User: How can a binder grip a surface where nonpolar side chains lie among charged ones, so that covering the former risks stripping water from the latter? The target is the FeS assembly protein IscX, and the design is a helical minibinder.

Target: MSLKWVDVQEIAIQLAESHPEVNPLTVSFPKLRGLVMALPEFDDDPARSGEKVLEAIQTLWIEELD

Starting design: SNLGGESEETIRILIEAIKKAYYRTRRRIKELEELVKEAKEAGDEELYEKYLRKYEFAKFKAQVRKNTLEKLYRALGEEEEIKKLDQ

A model of the two together, with the target as the first chain:
Amino acid sequence: MSLKWVDVQEIAIQLAESHPEVNPLTVSFPKLRGLVMALPEFDDDPARSGEKVLEAIQTLWIEELD
Amino acid sequence: SNLGGESEETIRILIEAIKKAYYRTRRRIKELEELVKEAKEAGDEELYEKYLRKYEFAKFKAQVRKNTLEKLYRALGEEEEIKKLDQ
């Protein structure tokens, strides 16, 4: 499956699964961008990682916390 | 248009994804309210504390999503939609 920046819910799920030690409440946007781009299925233009997309991913990643 | 980095189309996609999660969490909060009440009435202190912590965290998560939705709606100039989030 090919992940694009707008697939924010699936990205959040995969980040929670692959990075359980990273705290989404405090992760920086530069680090968050890098983590998303390193996901095995991620395939989108790095320039399309605007602030609103990153905040949406972060917001949804918080849901995956227990 | 790519004004400010994200198009209106992108912002609406983000709103729909976060809104779905937000209302799911609101439903879970109502379920947790009942579980907290039932555990308290049963005198099960361990279960009561467990559900109370889950309830408070669910409220926190819902507030985070609401804050993000508010920012997105303001970016579209749709401040009336923000009031609907509490309904």

Advisor: The binder's first helix lays Leu14 and Ile18 against a patch that includes target Val8, Val53, Ala56 and Leu60. Its second helix pairs positive charges with target Glu55 and Glu63, while an N-terminal loop meets target Lys52. All structures and binding changes here are computational predictions, not observations.

User: The first trial puts phenylalanine in place of both Ile13 and Leu14, and valine in place of Phe57. What happens?

Advisor: The variant badly underperforms the start in silico. Leu14 originally nestles among target Val8, Lys52, Val53 and Ala56, Ile13 grazes target Val6, and Phe57 rests on target Leu65 and Asp66. No reliable bound arrangement emerges afterward. Crowding at position 14 is plausible, but no change is isolated.

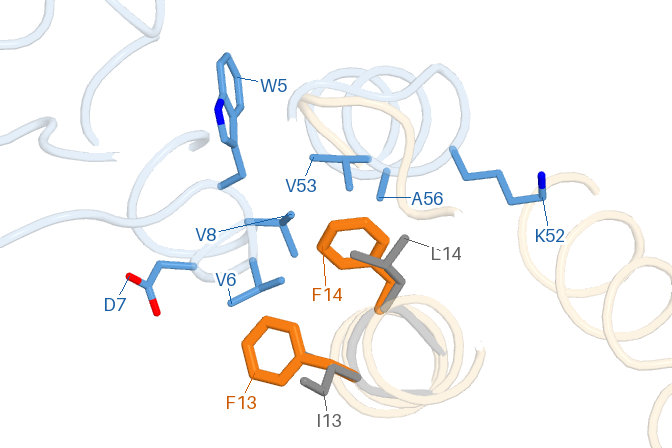
Phenylalanine in place of Leu14 and Ile13, overlaid on the earlier pose near target Val6, Val8 and Val53, with old side chains gray, new ones orange and target residues blue. Dashes in these pictures mark polar contacts in a single prediction; a bond that most other predictions lack is treated as absent in the text.

User: What about serine in place of Glu6, phenylalanine in place of Thr10 and tyrosine in place of Lys61?

Advisor: The calculation strongly disfavors them. Glu6 and Lys61 form salt bridges with target Lys52 and Glu63, respectively, while Thr10 skims target Val6 and Val53. Neutral replacements cannot keep those bridges, which may matter, but the variant's placement is too uncertain to read.

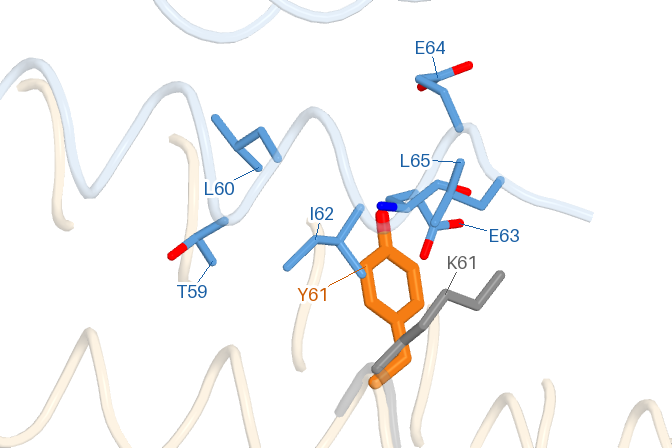
Tyrosine in place of Lys61, overlaid on the earlier pose near target Ile62 and Glu63.

User: And tyrosine in place of Ile11?

Advisor: This is predicted to impair binding greatly. Both side chains lie against target Lys52, but binder Glu6 loses its salt bridge, packing and backbone hydrogen bond with that lysine. The bulky ring may disturb the neighboring loop.

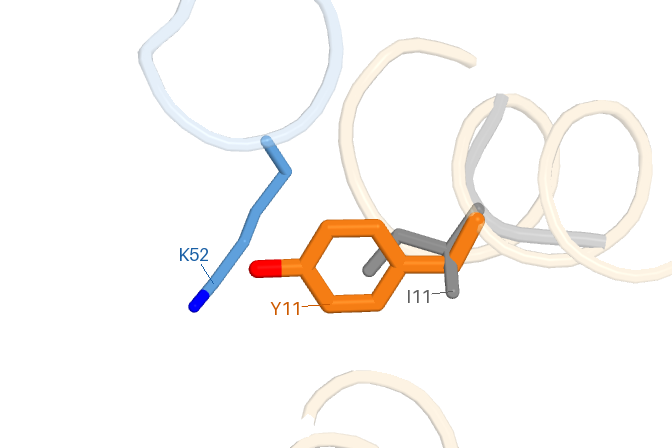
Tyrosine in place of Ile11, beside target Lys52.

User: How do alanine in place of Ile13, valine in place of Phe60 and glutamine in place of Lys61 fare?

Advisor: They underperform by a wide margin in silico. Ala13 settles against target Val6, but Val60 loses the ring's contact with target Leu25. Gln61 only brushes target Ile62 and Glu63, without lysine's salt bridge or backbone hydrogen bond, and binder Thr68 loses its hydrogen bond to target Thr59. The second helix seems to loosen.

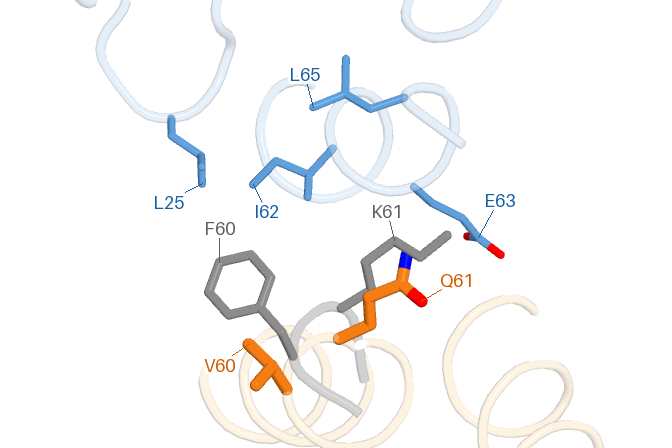
Glutamine in place of Lys61 and valine in place of Phe60, near target Leu25, Ile62 and Glu63.

User: What does tyrosine in place of Glu6 do?

Advisor: It is heavily disfavored by the calculation. Glutamate pairs with target Lys52 and hydrogen-bonds to the backbone of target Glu51, Lys52 and Val53. Tyrosine bonds to the target backbone at Arg48 and Gly50 instead. A carboxylate suits the exposed amides at the start of a helix, and a large neutral ring probably substitutes poorly.

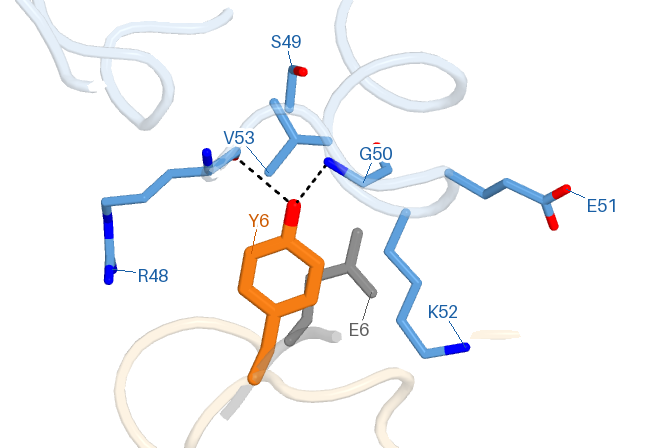
Tyrosine in place of Glu6, beside target Arg48 through Val53.

User: Suppose we put leucine in place of Ile18, glutamate in place of Lys50 and isoleucine in place of Val64?

Advisor: This outperforms the start in silico and becomes the running best, with all three changes carried forward. Position 18 shifts from target Ala56 and Leu60 to Thr59 and Leu60, and position 64 from target Thr59 to Ile62. Binder position 50 has no lasting contact either way. A better nonpolar fit is plausible, though the credit cannot be divided.

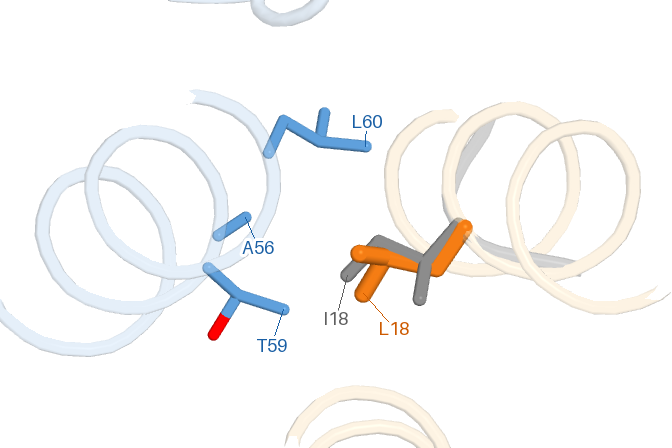
Leucine in place of Ile18, near target Ala56, Thr59 and Leu60.

User: On that design, what about histidine in place of Arg65?

Advisor: It is predicted to improve binding and joins the running best. Both residues lie against target Thr59 and Glu63, but a hydrogen bond to Glu63 replaces the salt bridge. Binder Thr68 also loses a hydrogen bond to target Glu55. The compact ring may fit better, but the contacts alone do not explain the gain.

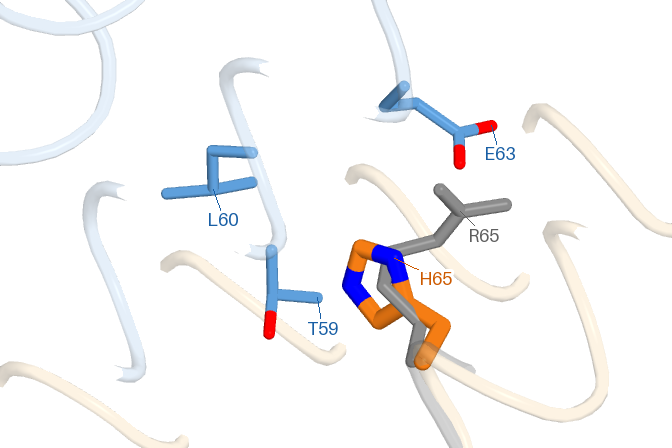
Histidine in place of Arg65, near target Thr59 and Glu63.

User: What follows from tyrosine in place of Ile11, histidine in place of Leu14 and isoleucine in place of Phe60?

Advisor: The set greatly underperforms the running best in silico. The old residues touch target Lys52, the patch around Val8, and Leu25, respectively; the variant has no dependable pose. Tyr11 is already disfavored alone, and polar histidine in a largely nonpolar patch may add to the cost.

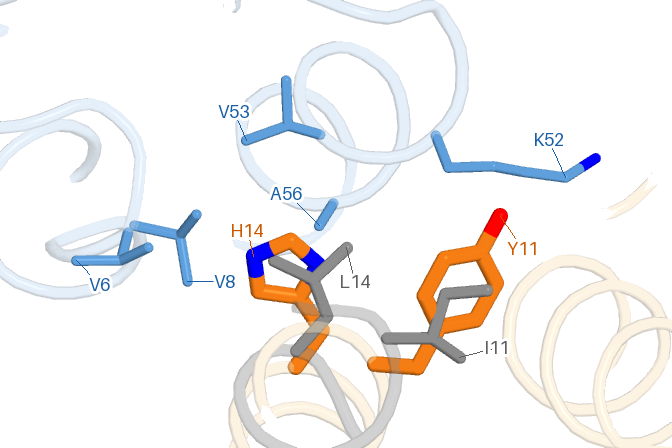
Histidine in place of Leu14 and tyrosine in place of Ile11, near target Val8, Lys52 and Val53.

User: And lysine in place of Glu33?

Advisor: Predicted binding is about the same, so the running best stands. Neither residue steadily engages the target, which probably makes the charge reversal tolerable, although binder His65 loses its hydrogen bond to target Glu63.

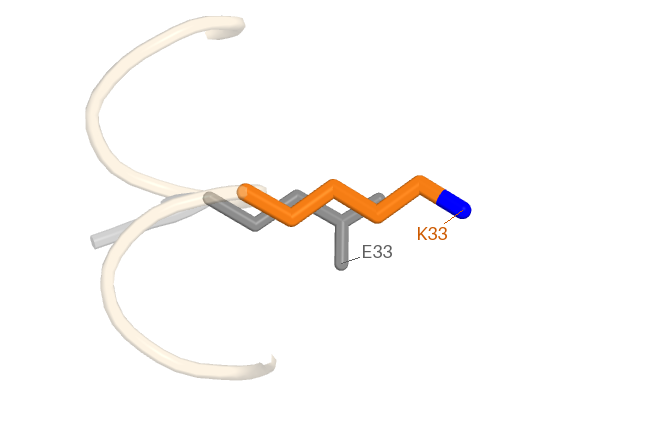
Lysine in place of Glu33, with no target residue near enough to draw.

User: How about glutamine in place of Ile11, aspartate in place of Leu14 and alanine in place of Lys71?

Advisor: These are predicted to impair binding severely. Gln11 leaves target Lys52, Asp14 gives up leucine's patch and merely grazes target Val6, and Ala71 cannot keep the salt bridge to target Glu55. The binder shifts, bringing its Arg12 near the like charge of target Arg48. The cost of burying aspartate is a likely contributor.

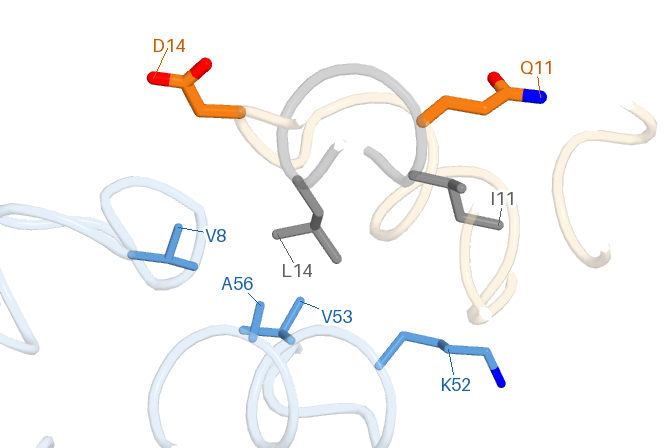
Aspartate in place of Leu14 and glutamine in place of Ile11, with target Val8, Lys52, Val53 and Ala56.

User: What of asparagine in place of Glu6, arginine in place of Ala21 and tyrosine in place of Phe60?

Advisor: The calculation has no clear preference, and none is kept. Asn6 loses glutamate's hold on the target. Arg21, reaching farther than alanine, lies against target Leu60 and Glu63, bonds to the latter's backbone and pairs with target Glu64. Tyr60 stays on target Leu25. Gains at one end may offset losses at the other.

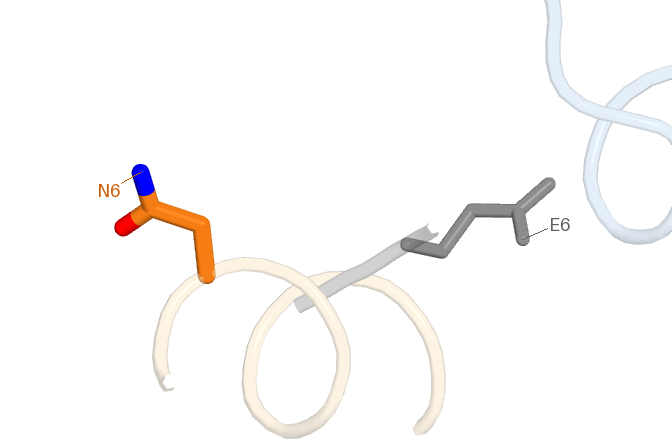
Asparagine in place of Glu6, with the old binder overlaid on the new pose and no target residue near enough to draw.

User: What happens with asparagine in place of Leu18?

Advisor: It underperforms in silico. In the running best, leucine sits against target Ala56, Thr59 and Leu60, which asparagine hardly reaches. Binder Thr25 and His65 lose hydrogen bonds to target Glu63, though binder Arg24 gains a salt bridge there. A short polar amide seems a poor cover for this patch.

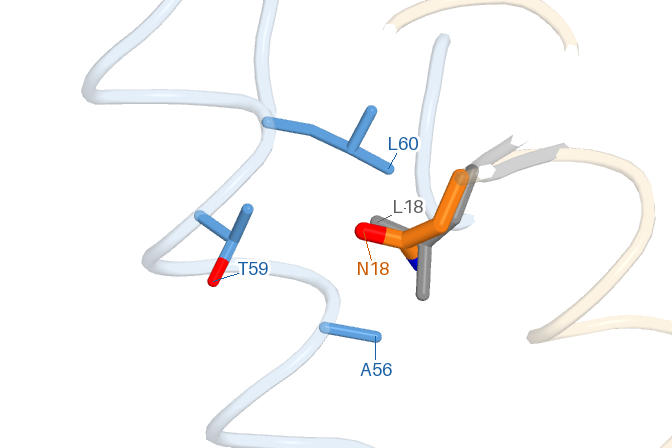
Asparagine in place of Leu18, near target Ala56, Thr59 and Leu60.

User: And arginine in place of Lys71?

Advisor: The two perform about equally in silico, so lysine stays. Arginine loses the packing against target Glu55 but keeps the salt bridge, suggesting that charge matters more than shape here.

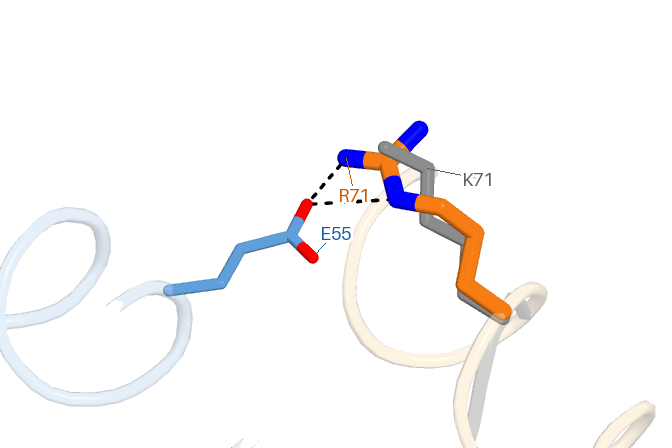
Arginine in place of Lys71, beside target Glu55.

User: How does phenylalanine in place of Leu18 fare?

Advisor: The calculation disfavors it sharply. Where leucine fits against target Ala56, Thr59 and Leu60, phenylalanine yields no trustworthy complex. It is hydrophobic too, so its size and rigidity are the likelier problem.

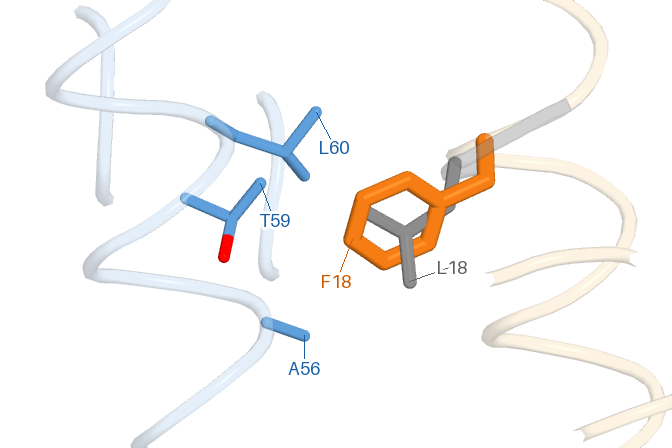
Phenylalanine in place of Leu18, with target Ala56, Thr59 and Leu60.

User: What about glutamine in place of Ile11 on its own?

Advisor: Predicted binding barely moves, and the change is not kept. Like isoleucine, glutamine lies along target Lys52, although binder Leu3 and His65 lose hydrogen bonds to the target. This points toward Asp14, Ala71 or the combination as the trouble in the earlier trial containing Gln11.

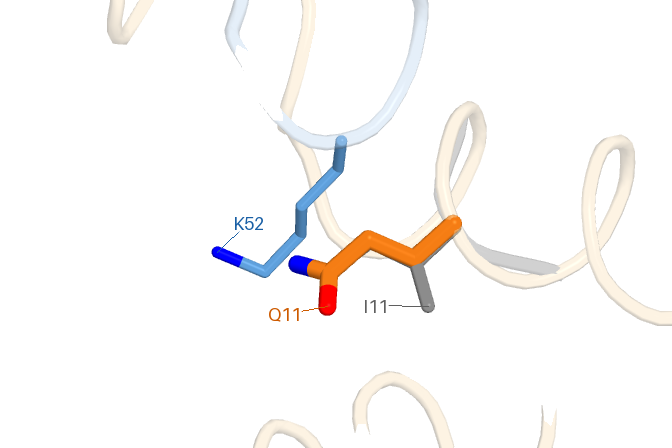
Glutamine in place of Ile11, beside target Lys52.

User: Suppose we put tyrosine in place of Gly4, methionine in place of Ala17 and aspartate in place of Phe57?

Advisor: Together they are predicted to impair binding. Tyr4 and Met17 reach target Ala47 and Val8, respectively, where their predecessors make little contact. However, Asp57 abandons target Leu65 and Asp66, and binder Leu3 loses its backbone hydrogen bond to target Lys52. Trading a ring for a negative charge near the target's acidic end may outweigh the gains.

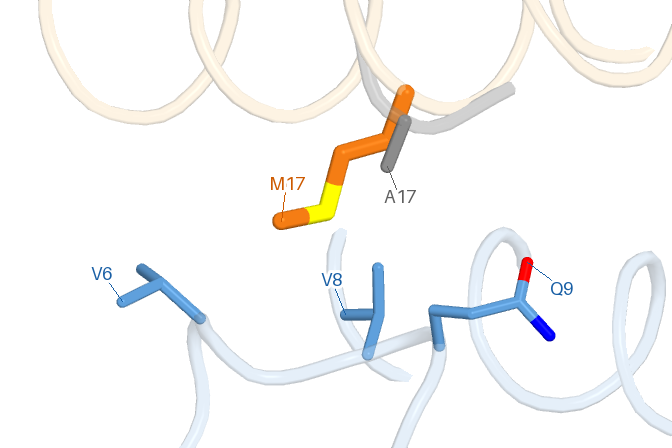
Methionine in place of Ala17, near target Val6, Val8 and Gln9.

User: And histidine in place of Leu18?

Advisor: It underperforms severely in silico. Histidine keeps contact with target Ala56 and Thr59 but not Leu60, while binder Thr68 loses its packing against target Glu55 and its hydrogen bond to target Thr59. Alongside asparagine and phenylalanine, this suggests a site suited to a medium aliphatic side chain.

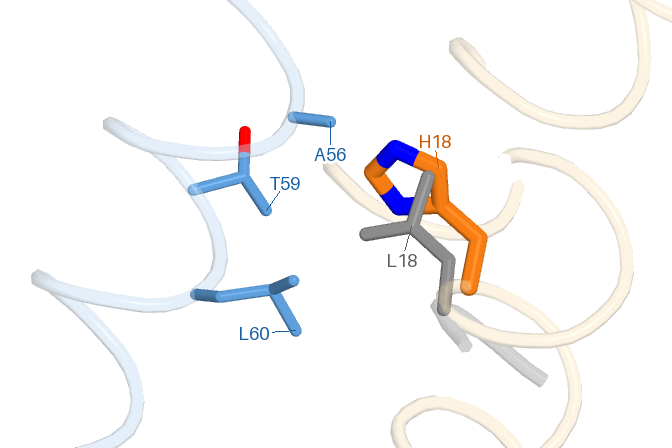
Histidine in place of Leu18, near target Ala56, Thr59 and Leu60.

User: What do valine in place of Ile11 and lysine in place of both Glu16 and Glu45 do?

Advisor: They roughly match the running best in silico and are not adopted. The shorter valine only skims target Lys52, and binder positions 16 and 45 make no lasting contact with either charge. Binder His65 again loses its hydrogen bond to target Glu63, apparently at little cost.

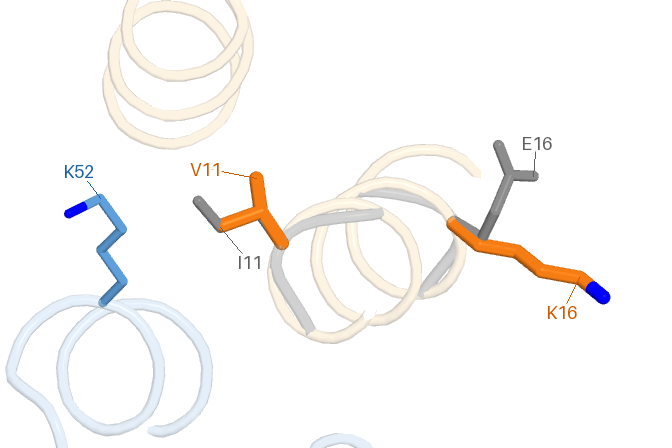
Valine in place of Ile11 and lysine in place of Glu16, with target Lys52.

User: How about aspartate in place of both Gly4 and Leu72, with tryptophan in place of Ile64?

Advisor: The calculation neither favors nor disfavors them, so the running best stays. Both aspartates form salt bridges with target Lys52, which glycine grazes and leucine leans on. Trp64 keeps target Ile62, adds target Leu25 and hydrogen-bonds to target Thr59. Binder Glu6 loses its own bridge to that lysine, however, so the new pairings may partly just replace an old one.

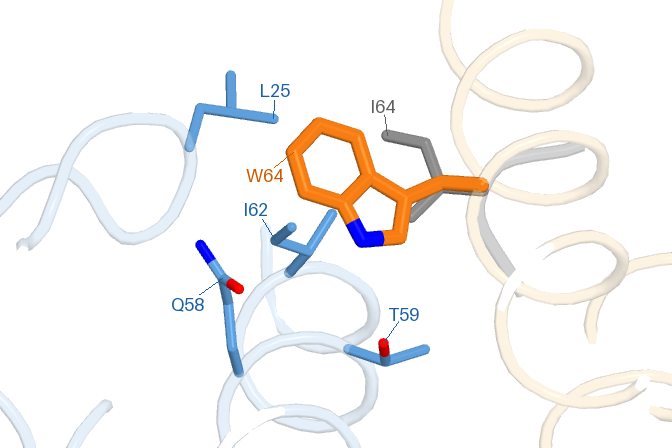
Tryptophan in place of Ile64, near target Leu25, Thr59 and Ile62.

User: Which design is best overall?

Advisor: It carries leucine in place of Ile18, glutamate in place of Lys50, isoleucine in place of Val64 and histidine in place of Arg65. It far outperforms the start in silico, and its interface is predicted with confidence.

Final design: SNLGGESEETIRILIEALKKAYYRTRRRIKELEELVKEAKEAGDEELYEEYLRKYEFAKFKAQIHKNTLEKLYRALGEEEEIKKLDQ

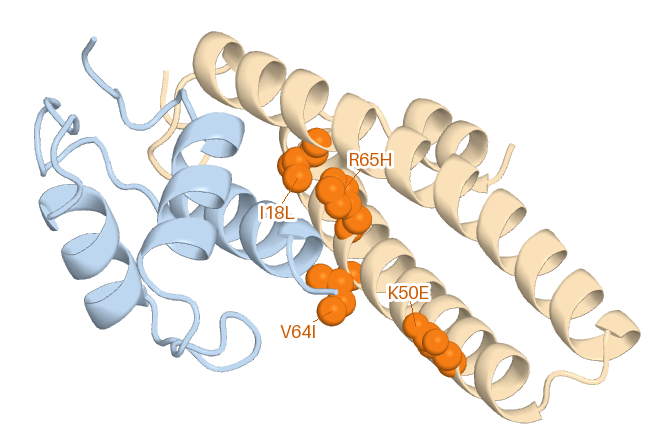
The final complex, with the target pale blue, the binder pale orange and side chains that differ from the start as orange spheres.

User: So what does this target want from a binder?

Advisor: The predictions favor medium aliphatic side chains at the center: binder Leu18 against target Ala56, Thr59 and Leu60, and binder Leu14 against target Val8 and Val53. Polar or aromatic replacements are disfavored at both, although the evidence for position 14 comes only from combined changes.

Around target Lys52, they favor binder Glu6 capping the target helix, though its loss is tolerated in a variant that also gains Arg21. Binder position 11 accepts isoleucine, glutamine or valine. Tyrosine is one to avoid at both 6 and 11.

Along the second helix, the favored design sets aromatic Phe57 and Phe60 against target Leu65 and Leu25, and nonpolar Ile64 against target Ile62. Its Lys61 and His65 meet target Glu63, with histidine preferred over arginine at 65. Its Thr68 hydrogen-bonds to target Thr59, and either lysine or arginine at 71 pairs with target Glu55. Overall, the predictions favor a snug nonpolar center edged with matching polar partners, while extra contacts and charge reversals away from the interface bring no dependable gain.